# A nanobody on the helical face of an ArpU family regulator

The nanobody covered a mostly helical surface of an ArpU family transcriptional regulator from Bacillus, where aromatic and aliphatic side chains lay among charged ones.

Target sequence, possibly one domain of the protein: MEQLAFFPEIDDKTQKRIEKEVIKVLKEYRALKIRMENQQENKLEGISLFPEIRDTRKISDMKFKQIDKALTYCLDENESEIIKKKYLSNKRLKDEVIYEEIGLYKNAYYAKKRTALRSIATSLGMI

Starting nanobody: DVQLVESGGGLVQPGGSLRLSCAASGFTINDYNMGWFRQAPGKEREFIGAIIAGSDRTYYAISERGRFTISRDNSKNTLYLQMNSLRPEDTAVYYCAATQYGIHFLESPRMYAYWGQGTLVTVSS

Predicted structure:
């Protein structure tokens, strides 16, 4: 099901705002992903390495799960690879490096990236 | 009581094919992202690929694209791995596993909640 077909046209200024806010969400997800990986490792070792200054676990878990579901179900394979390489990796790869690695032409790459960010925004109720 | 049981392993000659099965009980496999892993002697457990809960979408390790195919039969609650063009370096114990974490965790064995006991595949002349 393509959710983008259900929404009215968005002007360029609003589209840029949507993309900027989704990128913030992806940066947060990157931190939450590391947090989940560390929590799992500490659980297996039976240890607690750092004090819990605030108990945000319920909200963080809900936010993580919603973003993780969006990334898993709302994107095609190329869109998923673009988001992974551009926004979720430790290295800040240039767009040109990414579309050459994936094997997409330049115009197709940018169309896929725009569509991916908008799909994430829609699935999270941001628009 | 959750259980995953792999079967279909055995001895096969190079260039041959083999189909592995993973029968699940105690849960519905279509509710989980289901992965295949393998572990050769002295090596770390290696991700092969996964099939996504509630869909036919599959993700494969780049090195395995083209030779291996993952499928699911929901009526039998069974996961499959079809392996073609087998090579001696494919010799390993093969495992199926289940996770509820999304596509960016599929390659991480520690994030899988349920594991089978494994089935041995030996590729040798």
């Amino acid at each position: 099901m393509e959710q983008l077909a259900f929404f009215p046209e968005i002007d360029d200024k609003t589209q840029k705002r949507i993309e900027k806010e989704v990128i913030k969400v992806l940066k947060e997800y990157r931190a939450l992903k590391i947090r989940m990986e560390n929590q799992q490792e500490n659980k297996l070792e039976g240890i607690s390495l750092f004090p819990e200054i605030r108990d945000t676990r319920k909200i963080s878990d809900m936010k993580f799960k919603q973003i993780d579901k969006a990334l898993t179900y709302c994107l095609d394979e190329n869109e998923s690879e673009i988001i992974k390489k551009k926004y979720l990796s430790n290295k800040r790869l240039k767009d040109e490096v990414i579309y050459e690695e994936i094997g997409l032409y330049k115009n197709a790459y940018y169309a896929k990236k725009r569509t991916a960010l908008r799909s994430i925004a829609t699935s999270l109720g941001m628009i | 009581d959750v259980q995953l049981v792999e079967s279909g392993g055995g001895l096969v000659q190079p260039g041959g094919s083999l189909r592995l099965s993973c029968a699940a009980s105690g849960f519905t496999i279509n509710d989980y992202n289901m992965g295949w892993f393998r572990q050769a002697p002295g090596k770390e457990r290696e991700f092969i690929g996964a099939i996504i809960a509630g869909s036919d979408r599959t993700y494969y390790a780049i090195s395995e694209r083209g030779r291996f195919t993952i499928s699911r039969d929901n009526s039998k609650n069974t996961l499959y791995l079809q392996m073609n063009s087998l090579r001696p370096e494919d010799t390993a114990v093969y495992y199926c596993a289940a996770t509820q974490y999304g596509i960016h965790f599929l390659e991480s064995p520690r994030m899988y909640a349920y594991w089978g006991q494994g089935t041995l595949v030996t590729v040798s002349s």

All structures and outcomes here were computed rather than measured. Residues are numbered sequentially along each chain, without an antibody numbering scheme.

At the start, the binder's CDR2 loop met target T72, Y73 and L75, while CDR3 spread across the helices from target L44 to L88. Each mutant was built on and compared with the current lead, the best design up to that point.

## The loops around target D68, T72 and Y73

With G to H at position 102, in CDR3, predicted binding was weaker. The glycine backbone had hydrogen-bonded to target D68, and the mutant could not be placed reliably. Having no side chain, glycine can approach a helix closely, and an imidazole ring may have crowded it away.

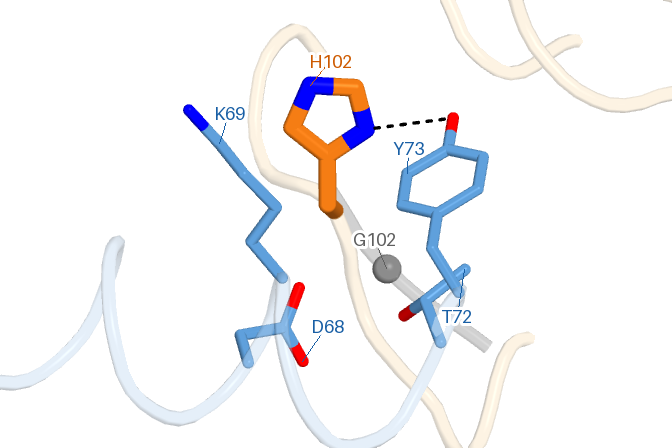
G to H at position 102, with the old residue in gray, the new one in orange and target D68, K69, T72 and Y73 in blue. These views use one predicted model apiece and draw its polar contacts as dashes; a bond that most other predictions lack is treated as absent in the text.

A CDR2 mutant combining A to M at position 53 and R to H at position 57 was predicted to bind more weakly. Binder A53 had hydrogen-bonded through its backbone to target Y73, and binder R57 to the backbone of target T72 and L75. Histidine lacks arginine's reach and methionine adds bulk, but the new pose was uncertain and neither swap was tested alone.

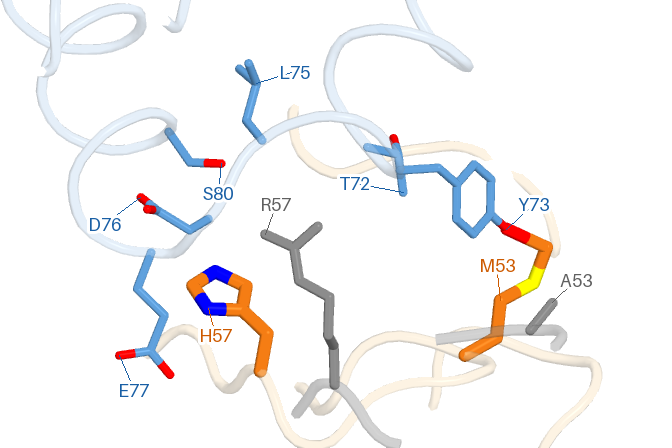
A to M at position 53 and R to H at position 57, with target T72, Y73 and L75.

G to L at position 102 weakened predicted binding. No dependable pose showed whether the backbone bond to target D68 survived. Since both a polar ring and a hydrophobic branch fell short, the position probably needed glycine's small size or backbone freedom.

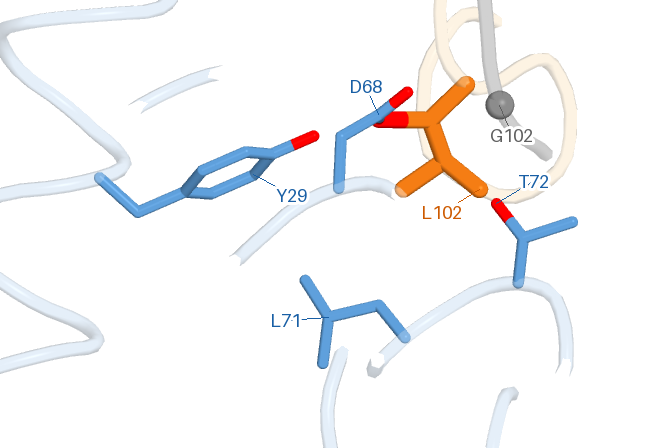
G to L at position 102, with target Y29, D68, L71 and T72.

Together, I to Q at position 103 and F to Y at position 105 gave weaker predicted binding. In CDR3, I103 had rested against target L71 and T72, with a backbone hydrogen bond to the latter, while binder F105 lay against target K33, E37 and F64. Added polarity may have suited these packing sites poorly, though the mutant's placement was unresolved. The starting design remained the current lead.

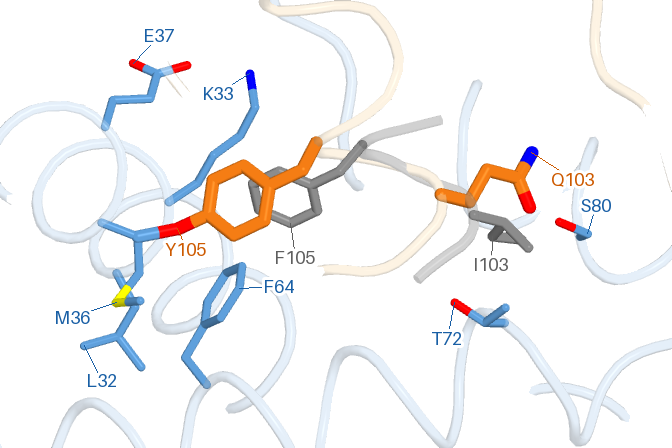
I to Q at position 103 and F to Y at position 105, with target K33, E37, F64 and T72.

The mutant with I to F at position 52, in CDR2, was predicted to bind more tightly and became the current lead. Isoleucine had touched target Y73. Phenylalanine met target T72, and in later models Y73 as well, suggesting that a broad ring covered this patch better.

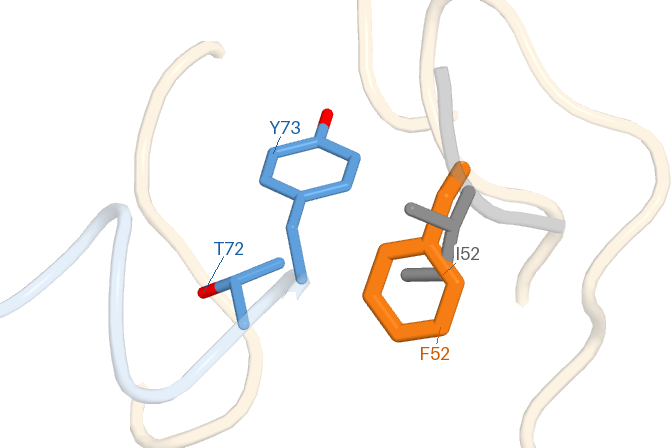
I to F at position 52, with target T72 and Y73.

## CDR3 along the helix bearing target M36 and Q40

After Y to H at position 101, predicted binding was much weaker. In the current lead, the tyrosine had nestled against target M36 and F64, whereas the mutant yielded no trustworthy pose. A smaller, more polar ring was probably a poor partner for these hydrophobic residues.

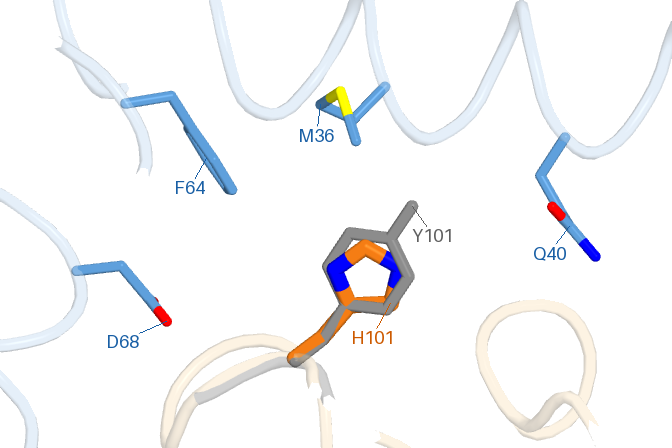
Y to H at position 101, with target M36, Q40, F64 and D68.

Pairing L to I at position 106 with A to D at position 113 made predicted binding stronger, and both swaps were carried forward. Neither residue at 106 touched the target consistently, nor had the alanine at 113. The new aspartate hydrogen-bonded to target Q40 and formed a salt bridge with target K43. These bonds offered a plausible explanation, but no mutant separated the two swaps.

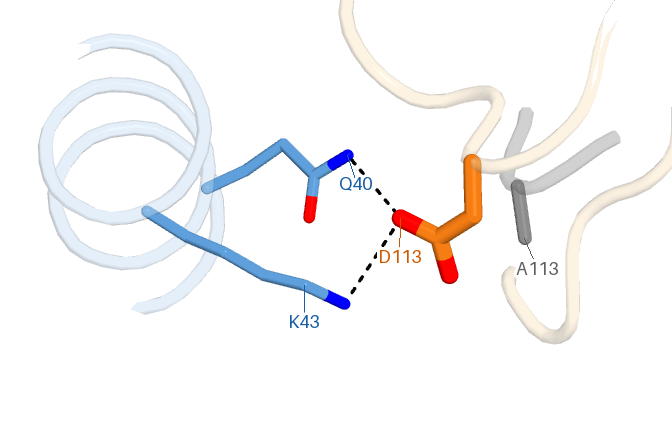
A to D at position 113, with target Q40 and K43.

## The flanks, at binder positions 52 and 110

F to L at position 52 left the nanobody predicted to bind far more weakly. Phenylalanine had spanned target T72 and Y73, but leucine reached only T72, and binder R57 lost its hydrogen bond to that threonine's backbone. The ring may therefore have helped seat the rest of CDR2.

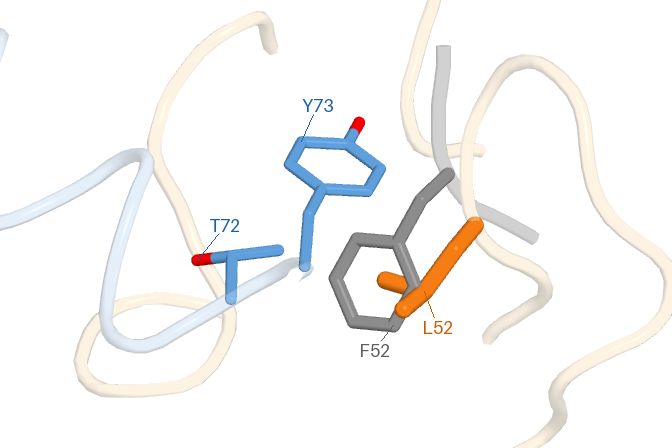
F to L at position 52, with target T72 and Y73.

Predicted binding was about the same with R to K at position 110, so arginine stayed. Both CDR3 residues made a backbone hydrogen bond to target Q40. Arginine had leaned on target L44 and paired with target E45, whereas lysine lay against target E41 and formed a salt bridge there. One acidic partner apparently served about as well as the other.

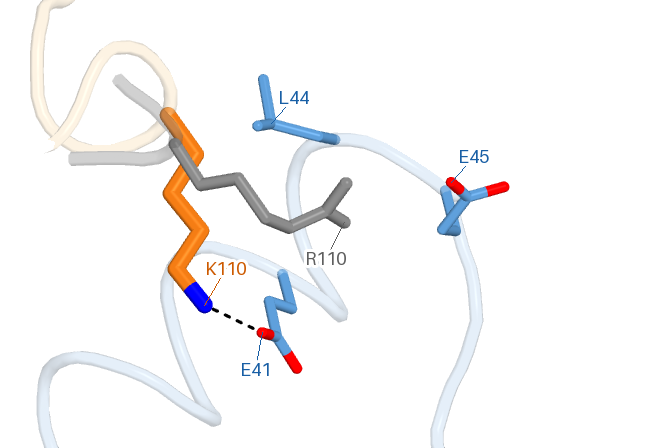
R to K at position 110, with target E41, L44 and E45.

The reversion F to I at position 52 sharply weakened predicted binding. It removed the ring from target T72 and Y73 and left the complex poorly defined. This agreed with a preference for phenylalanine, although the contacts did not explain why isoleucine had supported a pose in the starting design.

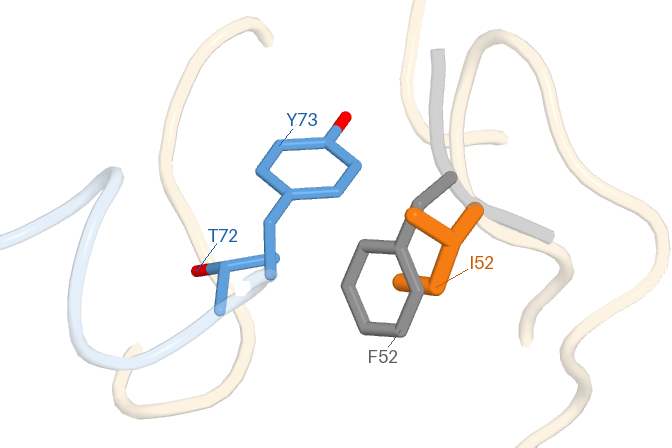
F to I at position 52, with target T72 and Y73.

## CDR3 around target Y29, K33 and F64

With H to Y at position 104, the mutant was predicted to bind more tightly and took over as the current lead. Histidine had sat against target L71, K84 and L88. Tyrosine kept those neighbours, reached target Y29 and hydrogen-bonded to the backbone of target S80. Its longer, hydroxyl-tipped side chain seemed to fill the site more completely.

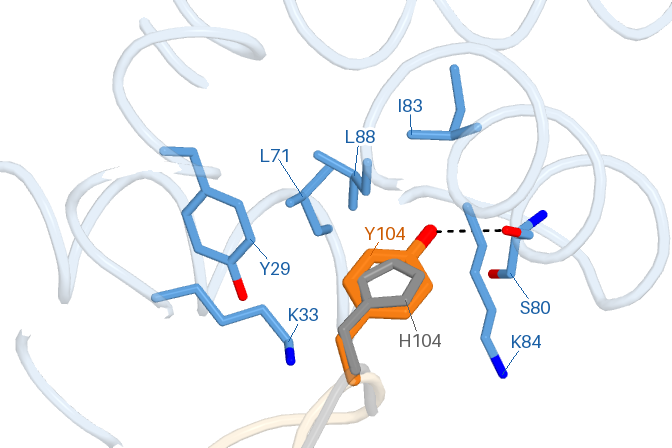
H to Y at position 104, with target Y29, L71, S80, K84 and L88.

Y to S at position 101 plus F to N at position 105 produced far weaker predicted binding. Both rings had contacted target M36 and F64, and binder F105 also covered target K33 and E37. The mutant had no reliable pose. Small polar side chains presumably could not replace that packing, though each swap's share was unknown.

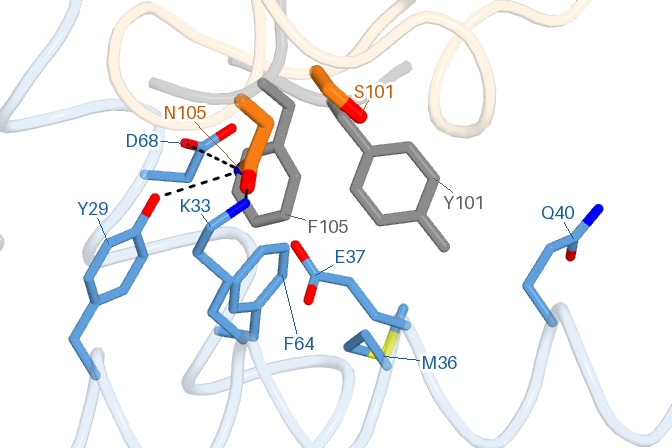
Y to S at position 101 and F to N at position 105, with target K33, M36, E37 and F64.

A mutant carrying only F to H at position 105 was predicted to bind much more weakly. Histidine still touched target K33, E37 and F64 but lost target M36. A ring alone was evidently not enough, and phenylalanine's size and nonpolar character probably both mattered.

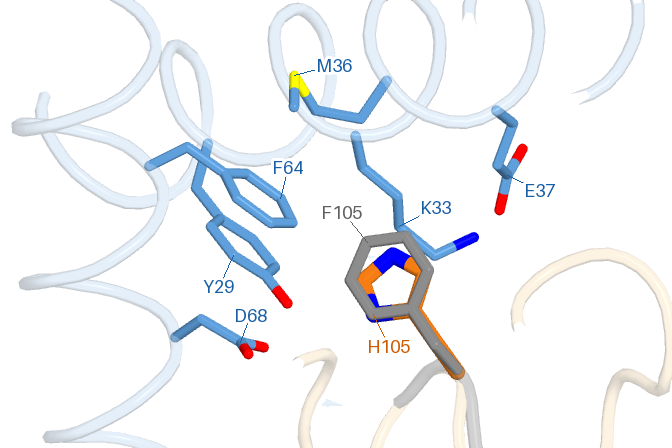
F to H at position 105, with target K33, M36, E37 and F64.

Predicted binding was also far weaker for F to E at position 105. Glutamate kept target K33 and F64 and gained a hydrogen bond to target Y29, but gave up target M36 and E37. Its negative charge sat near target D68, a likely source of repulsion, and binder D113 lost its salt bridge to target K43.

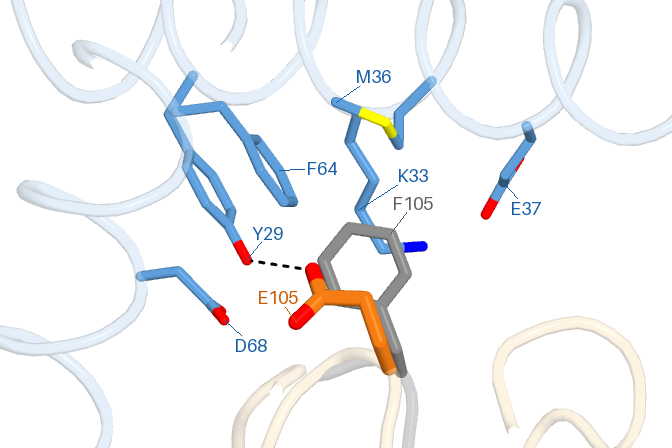
F to E at position 105, with target Y29, K33, F64 and D68.

Combining N to M at position 33, in CDR1, with F to W at position 105 greatly weakened predicted binding. The asparagine had only grazed target Y73, and methionine just brushed target T72. Tryptophan retained phenylalanine's partners and hydrogen-bonded to target Y29. However, binder A53 lost its bond to target Y73, and binder D113 its bonds to target Q40 and K43. The larger ring may have shifted the nanobody, but the methionine could not be ruled out.

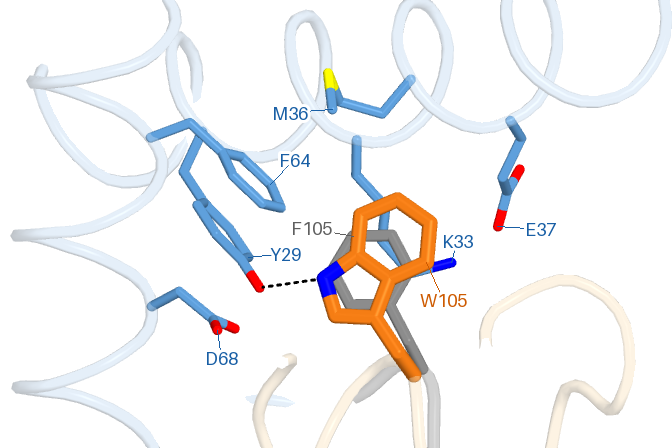
F to W at position 105, with target Y29, K33, M36, E37 and F64.

With M to N at position 111, the nanobody was predicted to bind much more weakly. Methionine had stretched along target E37 and Q40, while asparagine hydrogen-bonded to target K33. Binder E107 gained a salt bridge to target K84, but binder F105 traded target M36 and E37 for Y29, and binder Y101 also left target M36. The new polar bonds apparently did not repay the disturbed packing.

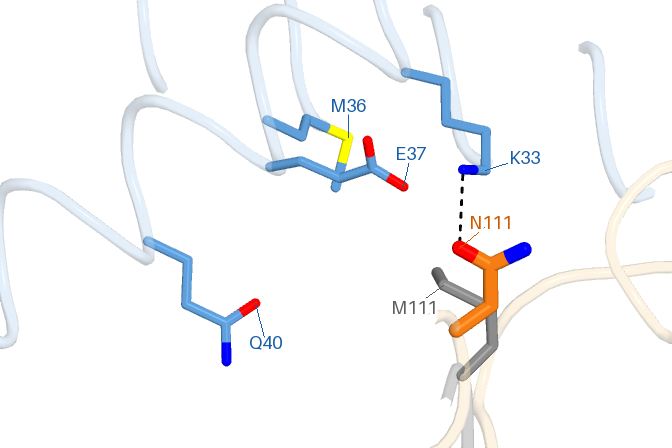
M to N at position 111, with target K33, M36, E37 and Q40.

## The whole interface

The best design carried I to F at position 52, H to Y at position 104, L to I at position 106 and A to D at position 113. Its interface was modelled with confidence, and it was predicted to bind far more tightly than the start.

Final sequence: DVQLVESGGGLVQPGGSLRLSCAASGFTINDYNMGWFRQAPGKEREFIGAIFAGSDRTYYAISERGRFTISRDNSKNTLYLQMNSLRPEDTAVYYCAATQYGIYFIESPRMYDYWGQGTLVTVSS

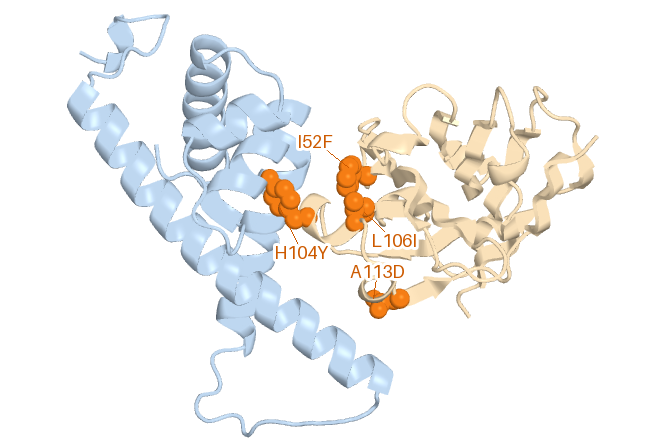
The final complex, with the target in pale blue, the binder in pale orange and the changed side chains as orange spheres.

The predictions favored aromatic side chains matched to their sites: binder F52 over target T72 and Y73, binder Y101 and F105 against target M36 and F64, and binder Y104 among target Y29, L71, K84 and L88. They also favored glycine at binder position 102 and methionine at 111. At the edge, either arginine or lysine suited position 110. Support for binder A53, R57, I103 and an acidic residue at 113 facing target K43 came only from contacts and paired swaps.

The predictions argued against adding a side chain at binder position 102, replacing the ring at 52 with an aliphatic group, or putting smaller, more polar residues at 101, 105 or 111, even when they offered a new hydrogen bond.